The target was 6-carboxytetrahydropterin synthase from Methanosarcinales, possibly a single domain of the protein, and the binder was a 64-residue miniprotein. All structures and binding outcomes below were computed, and none was measured.

Target sequence: MSIEKETMKLFIEINTRFEGMHRWDNAPEAVFFLRNTHRHEFHVQARIQTYHDDRELEFILVKKQIEEWIRALSFDLGQKSCEMLAKELAAFLLDKYGDGRQRHVEVKVSEDGENGALVLYDGC

Starting binder sequence: SRAERRVILDSFDEFFRWFRELAEDGGLTPLELRFFRKQYVDDVRLFRRYGIDVDFRAFRRLLQ

This is the structural model for those sequences.
């Protein structure tokens, strides 16, 4: 036996990227330049708990759903932060794949592969 | 798409006008310079991806 007992959780992981622009109108003076609309390559990582190790959720199909969600976004995200985007995608994934089972879902959204936000929905 | 290219170009024109005014009004702080250098990299990539032909020489000059 090579694994932890009942504490192991198994996840699929999806990575994708998209271009967008956003701003923060109320940015503090120290980073006042964030008040102007600026552009990023947003990096997205999603992890969704699976309940068995034989492709219960197929990650190519899940990635397709995430990318469809992304395509529905406006290029101009307005005042949406990485935190807001991560929460919105996590909510979408919970709605799509929850199915009455409280899956763990993690979503990370980062700017240019650097700084970002992480949301964890702990299914239990 | 043509609509997305217009949104990108309009955003860039507004951003660059603002950047130039800020740079010429007393120079850029190190934090500002880092931000604008990152924006330059993002815009070069974005414009290449969307097939938008823009001369970035003026932008690069302000980053010096």
């Amino acid at each position: 036996m090579s694994i932890e007992k009942e504490t192991m959780k198994l996840f699929i992981e999806i990575n994708t990227r998209f271009e967008g622009m956003h701003r923060w109108d109320n940015a503090p003076e120290a980073v006042f330049f964030l008040r102007n609309t600026h552009r990023h390559e947003f990096h997205v990582q999603a992890r969704i708990q699976t309940y068995h190790d034989d492709r219960e959720l197929e990650f190519i199909l899940v990635k397709k759903q995430i990318e469809e969600w992304i395509r529905a976004l406006s290029f101009d995200l307005g005042q949406k932060s990485c935190e807001m985007l991560a929460k919105e995608l996590a909510a979408f994934l919970l709605d799509k794949y929850g199915d009455g089972r409280q899956r763990h879902v993690e979503v990370k959204v980062s700017e240019d592969g650097e700084n970002g936000a992480l949301v964890l929905y702990d299914g239990c | 798409s043509r609509a997305e290219r217009r949104v990108i170009l309009d955003s860039f024109d507004e951003f660059f006008r603002w950047f130039r005014e800020l740079a010429e009004d007393g120079g850029l702080t190190p934090l500002e310079l880092r931000f604008f250098r990152k924006q330059y990299v993002d815009d070069v990539r974005l414009f290449r991806r969307y097939g938008i032909d823009v001369d970035f020489r003026a932008f690069r000059r302000l980053l010096q």

The target's site included a hydrophobic helical patch (F32, F33, L34), loop residues (N36, T37, F75, D76, D112) and strand residues (E19, M21, H38, R39, E114). The starting binder met it with two helices. Each round was compared with the baseline, the best design up to that point.

## Round 1

With I8L, S11H and K38I, the binder's predicted affinity fell. Binder L8 still rested against target F75, but H11 gave up the serine's hydrogen bond to target R39 and packed against it instead. Binder I38 could not keep the lysine's salt bridge to target E114, and binder Q39 also lost its hydrogen bond to the side chain of target R39. These polar losses may have outweighed the added packing. The starting design remained the baseline.

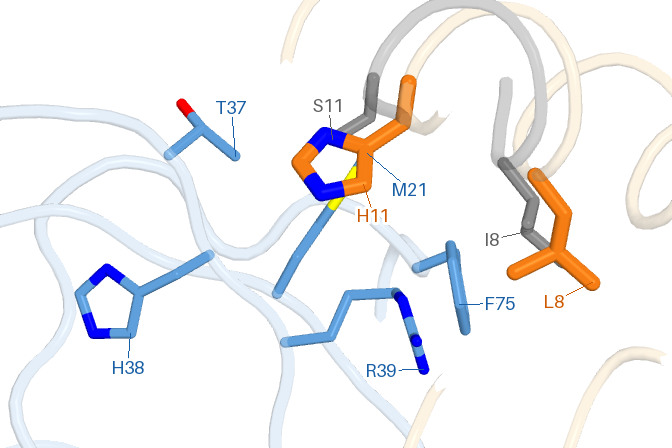
S11H and I8L near target M21, R39 and F75, with old side chains in gray, new ones in orange and target residues in blue. Here and below, any dashes link polar atoms that lie close in one sampled model; the text counts only contacts that most of the models share.

## Round 2

The variant with S11D, E32R, F35A and R45A had far lower predicted affinity than the baseline. It could not be placed reliably on the target, so only the old contacts offered clues. Binder F35 had covered target F33, L34 and H38, and R45 had paired with target E19 and E41. Alanine supplies neither that bulk nor that charge, but no substitution could be singled out. None was kept.

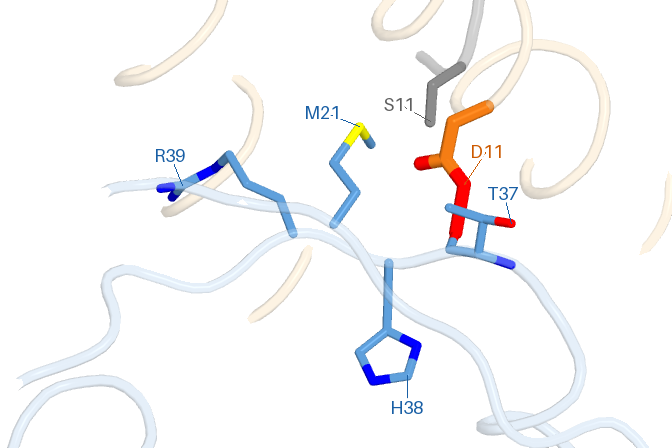
S11D beside target M21, T37, H38 and R39.

## Round 3

Together, F15Y, L46V, R49F and Y50F seemed to hurt predicted binding badly. No dependable complex emerged. Binder L46 had reached target E19, R39 and F75, possibly too far for the shorter valine, and phenylalanine could not reproduce the salt bridge from binder R49 to target E19. The baseline stood.

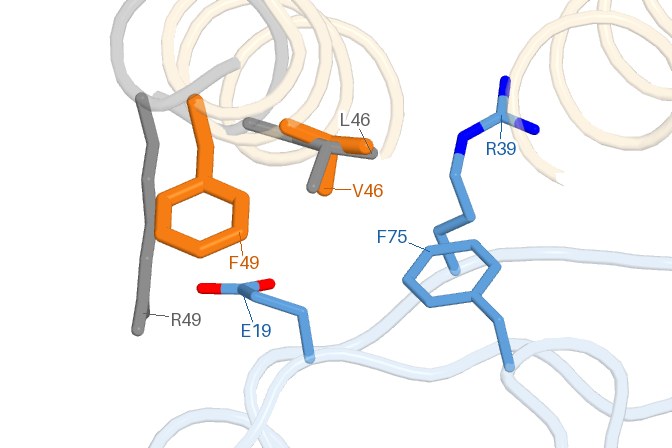
L46V and R49F near target E19, R39 and F75.

## Round 4

When V7A, I8P, K38E and D43S went into the binder, modelled affinity dropped sharply. The binding geometry was left uncertain. Proline could have disrupted the first helix where I8 met target F75. The substitutions at binder 38 and 43 also removed the charges that had paired with target E114 and R39, respectively. The set was discarded.

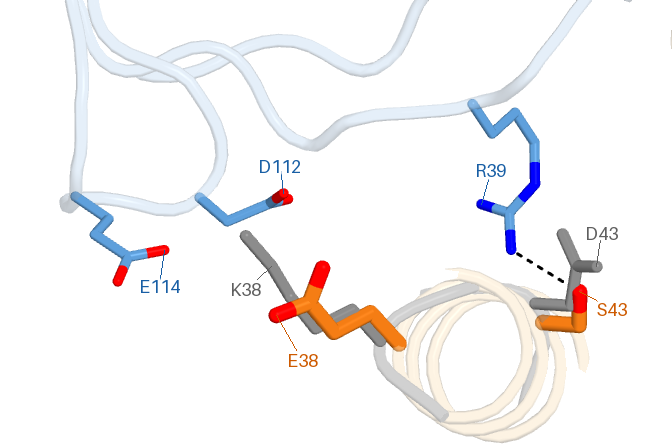
K38E and D43S near target R39, D112 and E114.

## Round 5

Carrying E14Q, F15N and G27R, the binder was greatly improved in predicted binding. Binder F15 had only grazed target T37, H38 and R39, whereas N15 hydrogen-bonded to target N36. Binder Q14 packed against that same asparagine, where E14 had made no stable contact. Position 27 had no lasting contact before or after.

Binder S11 left target M21 and R39 and formed a backbone hydrogen bond to target N36, while binder E4 and V7 gained packing on target F75 and D76, respectively. Neutral amides can both donate and accept hydrogen bonds, which plausibly suited this polar loop. All three substitutions entered the baseline.

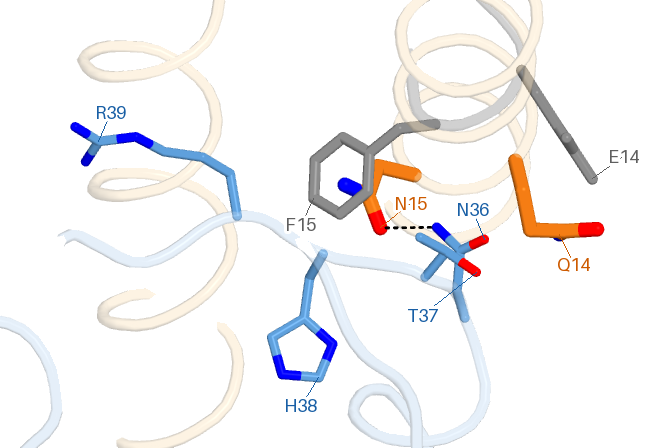
F15N and E14Q beside target N36, T37, H38 and R39.

## Round 6

The E4S, L22I and Y50M variant's predicted affinity decreased steeply. Binder I22 still met target F32, but S4 lost the glutamate's packing on target F75, and M50 lost the tyrosine's faint contact there. The binder shifted, and its S11 lost hydrogen bonds to target N36 and T37. That loosening from the loop may have contributed. The round 5 design was retained.

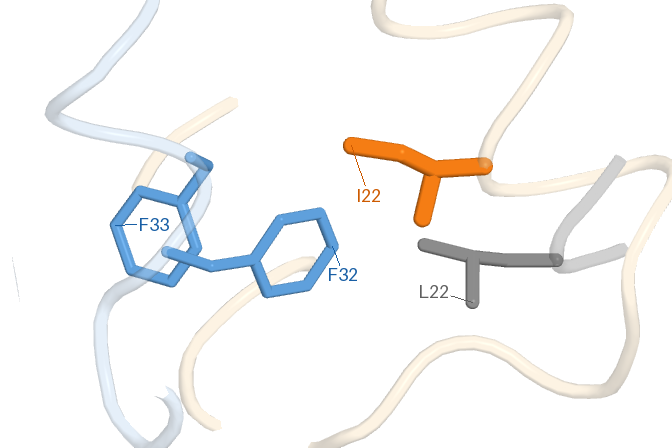
L22I beside target F32 and F33.

## Round 7

With S11A, W18S, E32A and F35G, affinity was expected to fall a long way. Binder A11 touched target T37 but lost the serine's hydrogen bonds. Binder W18, E32 and F35 had all packed on target F33, and of their smaller replacements only A32 still did. Binder F36 gained contact with target F32 and F33, apparently without making up for the combined losses. The variant was dropped.

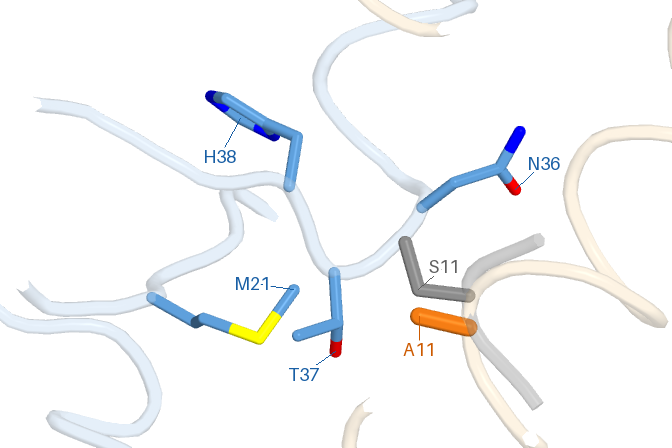
S11A near target M21, N36, T37 and H38.

## Round 8

For the W18I, L22F and R49H variant, computed affinity was much lower. Its position on the target was unresolved. Two binder side chains facing target F32 changed shape at once, and histidine, shorter and mostly neutral, was a poor candidate to replace R49 in the salt bridge to target E19. The baseline did not change.

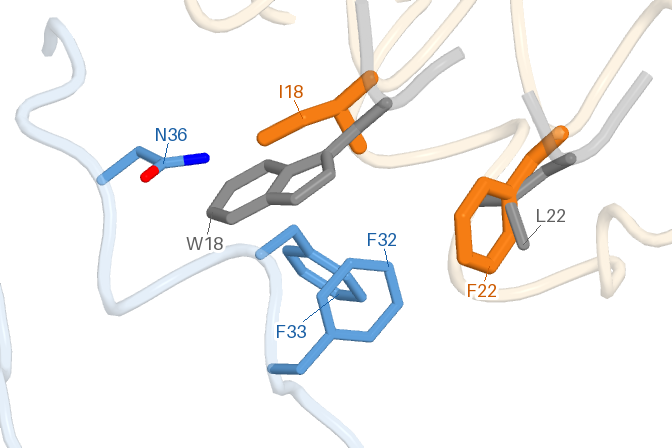
W18I and L22F near target F32, F33 and N36.

## Round 9

The combination of W18R, L46V and R49N appeared to hurt modelled binding severely. Again there was no trustworthy complex. It put a positive charge where tryptophan had met target F32 and F33, shortened the side chain against target R39 and removed the charge paired with target E19. Any of these could have mattered, and none was carried forward.

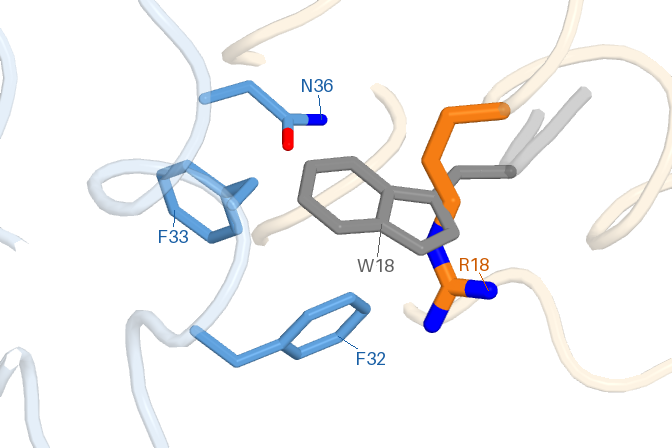
W18R near target F32, F33 and N36.

## Round 10

When N15P alone was introduced, predicted affinity plunged. The binder no longer had a well-defined placement. Proline lacks the side-chain amide that had hydrogen-bonded to target N36, and it also interrupts a helix's backbone hydrogen bonding, so either effect could have been responsible. Binder N15 stayed.

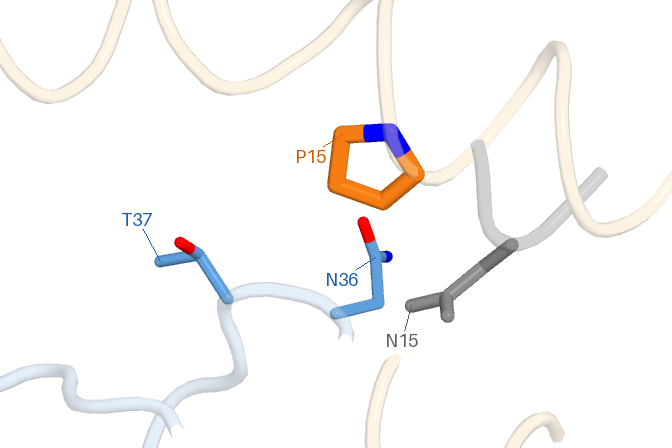
N15P beside target N36 and T37.

## Round 11

Carrying F19L, the binder was improved in computed binding. Neither phenylalanine nor leucine made a sustained contact with the target, so the contacts did not explain the gain. A change in the binder's own packing was one possibility. F19L joined the baseline.

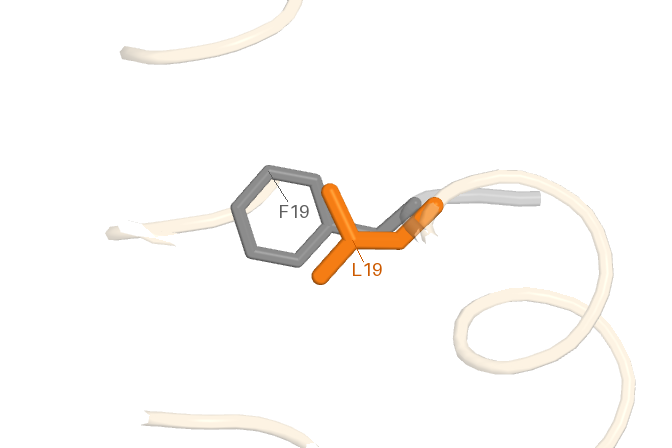
F19L, with no target residue close enough to be drawn.

## Round 12

The D10W variant's predicted affinity decreased. Despite its size, tryptophan only brushed target N36, as aspartate had. Binder R45 gained a salt bridge to target E19, so the contacts gave no clear reason for the decline. Binder D10 was kept.

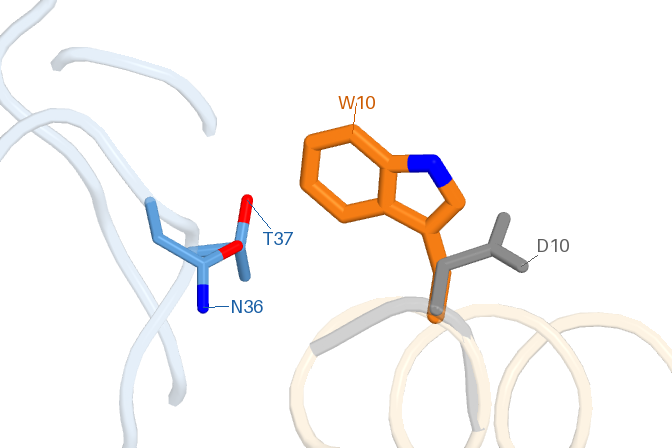
D10W near target N36 and T37.

## Round 13

With E4R, affinity was predicted to hold about steady. Both side chains lay against target F75. Their charges are opposite but both have an aliphatic stem, suggesting that this contact depended more on packing than on charge. The baseline kept E4.

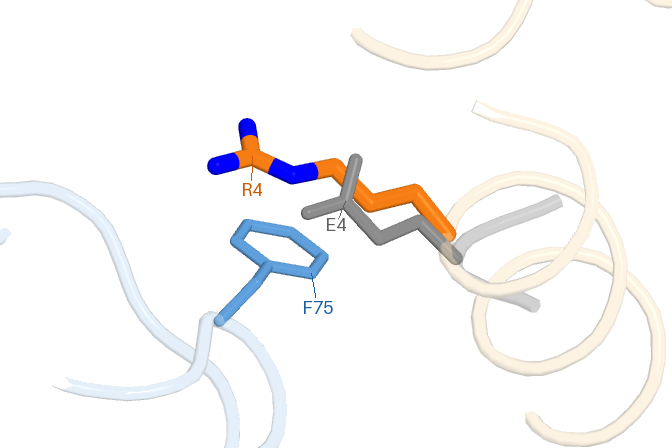
E4R beside target F75.

## Round 14

The variant with D10A, F35G and K38R had far lower modelled affinity. Binder A10 lost a marginal contact with target N36. Binder R38 preserved the salt bridge to target D112, but not the lysine's hydrogen bond to the backbone of target R39.

Glycine, which also tends to destabilize helices, gave up binder F35's packing on target F33 and H38. Binder L31 came off target F33 too, and binder R34 lost its salt bridge to target E114. The second helix's hold seemed to have weakened in several places, and the set was rejected.

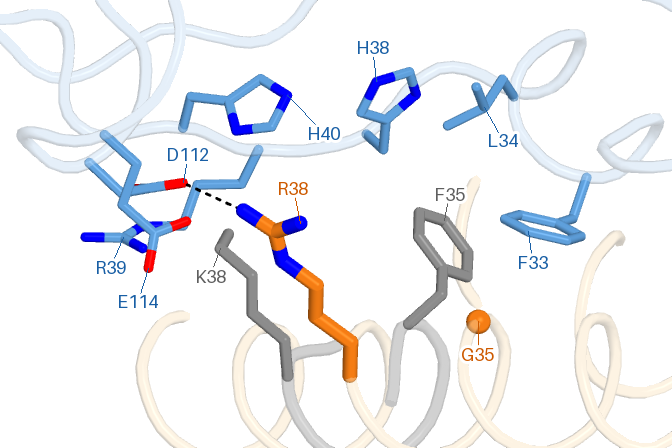
K38R and F35G near target F33, H38, R39, D112 and E114.

## Round 15

The D42E change seemed to hurt predicted binding greatly. Glutamate kept the aspartate's packing and salt bridge with target R39 and added a backbone hydrogen bond to it. However, the longer side chain came close to the negatively charged target D112, and binder K38 lost its hydrogen bond to the backbone of target R39. Repulsion from that extra reach was a plausible cause. Binder D42 remained.

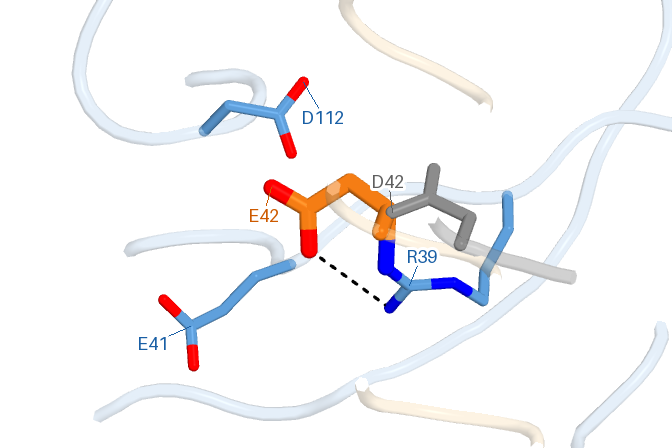
D42E near target R39, E41 and D112.

## Round 16

When W18S, L22A, Q39L and D43L were put into the binder, predicted affinity rose. Binder S18 traded the tryptophan's packing on target F32, F33 and N36 for a hydrogen bond to N36, and A22 still reached target F32. Binder L39 packed against target H38, which glutamine had scarcely met. Position 43 had no persistent contact in either form.

Binder Q14 gained hydrogen bonds to the backbone and side chain of target T37, while binder S11 gained packing there and lost its backbone bond to target N36. Smaller side chains may have let the first helix settle against the loop. W18S had also appeared in round 7 with different partners, so its own effect remained unknown. All four substitutions entered the baseline.

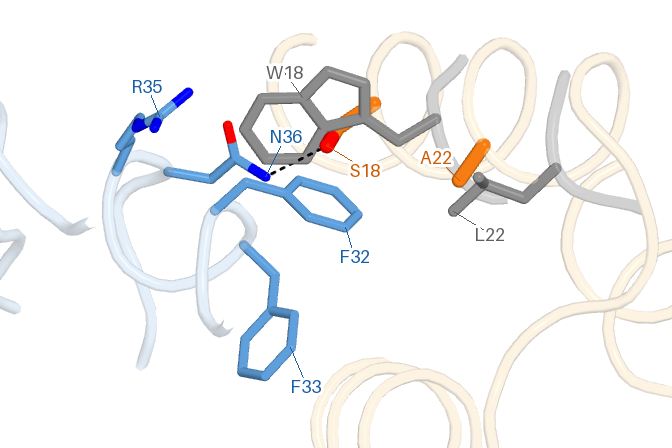
W18S and L22A near target F32, F33 and N36.

## Round 17

Carrying Q14M, E32R, L39N and L46K, the binder was heavily impaired in predicted binding. No reliable arrangement was found. Methionine could not reproduce binder Q14's hydrogen bonds to target T37, and lysine put a positive charge where binder L46 had packed against target M21 and the positive R39. Packing by binder 32 and 39 was also at risk. The round 16 design stood.

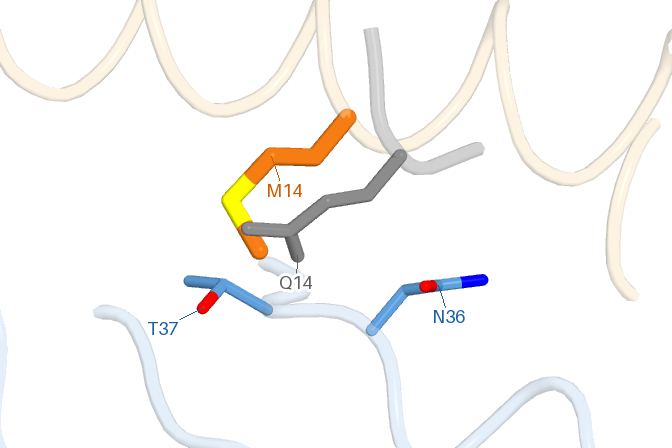
Q14M beside target N36 and T37.

## Round 18

The S11Y, N15L, L46Q and R49N variant's computed affinity decreased drastically. The complex was too uncertain to read new contacts from. Binder S11 and N15 had both hydrogen-bonded to the backbone of target T37, where tyrosine may have been too bulky and leucine offered no polar group. The salt-bridge partner of target E19 was removed as well. Nothing was kept.

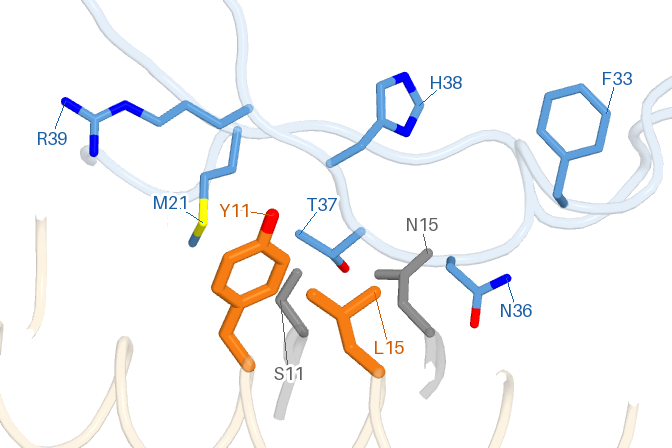
S11Y and N15L near target M21, N36, T37 and R39.

## Round 19

With N15D alone, affinity was predicted to fall sharply. Binder N15 had hydrogen-bonded to target N36 and the backbone of T37, whereas D15 only skimmed them. Binder Q14 also lost its bond to the side chain of target T37. Aspartate is nearly the same size as asparagine but is charged and cannot donate a side-chain hydrogen bond, suggesting that the loop needed the neutral amide. Binder N15 was retained.

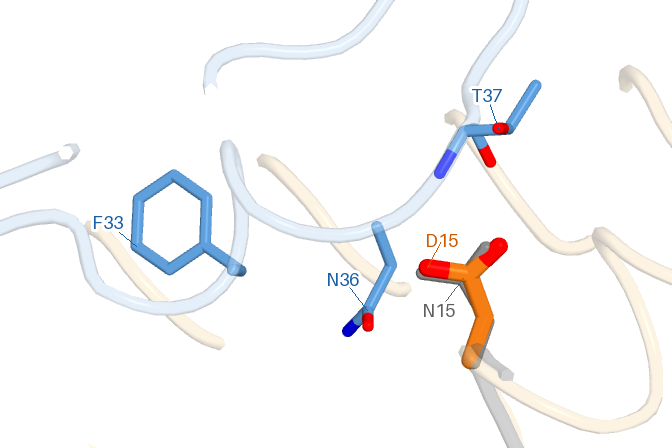
N15D beside target F33, N36 and T37.

## What the predictions favored

The best design overall came from round 16 and carried E14Q, F15N, W18S, F19L, L22A, G27R, Q39L and D43L. Its predicted binding was far better than that of the start, and its interface was modelled with confidence.

Final binder sequence: SRAERRVILDSFDQNFRSLREAAEDGRLTPLELRFFRKLYVDLVRLFRRYGIDVDFRAFRRLLQ

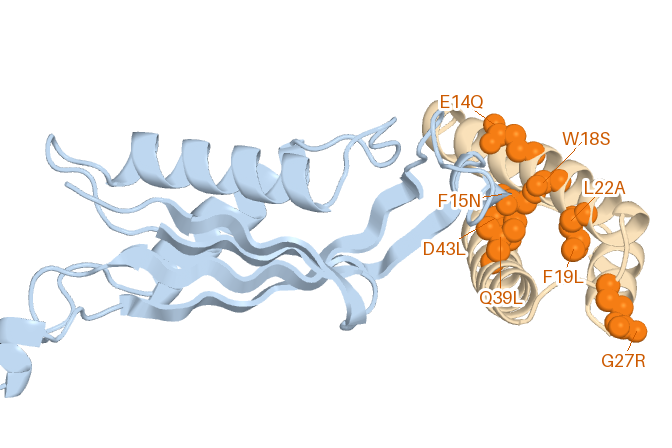
The whole final complex, with the target in pale blue, the binder in pale orange and side chains that differ from the start as orange spheres.

At target N36 and T37, the predictions favored neutral hydrogen-bonding side chains: binder S11, Q14, N15 and S18. The evidence was strongest for N15, since proline or aspartate alone was very costly.

Around target F32, F33 and H38, they favored packing from binder A22, L31, E32, F35, F36 and L39. Every variant that shrank F35 fared much worse, though always alongside other substitutions, whereas W18 proved dispensable in one combination. Binder E4, V7, I8 and L46 covered target F75, D76 and M21, with position 4 accepting either glutamate or arginine.

The charged part of the site was matched by binder R34 against target E114, K38 against D112, R49 against E19, and a short acid, D42, against R39. Away from the interface, leucine was preferred to phenylalanine at binder 19. The predictions argued against glutamate at binder 42, tryptophan at 10, proline or aspartate at 15 and, less directly, combinations that replaced L46 or R49.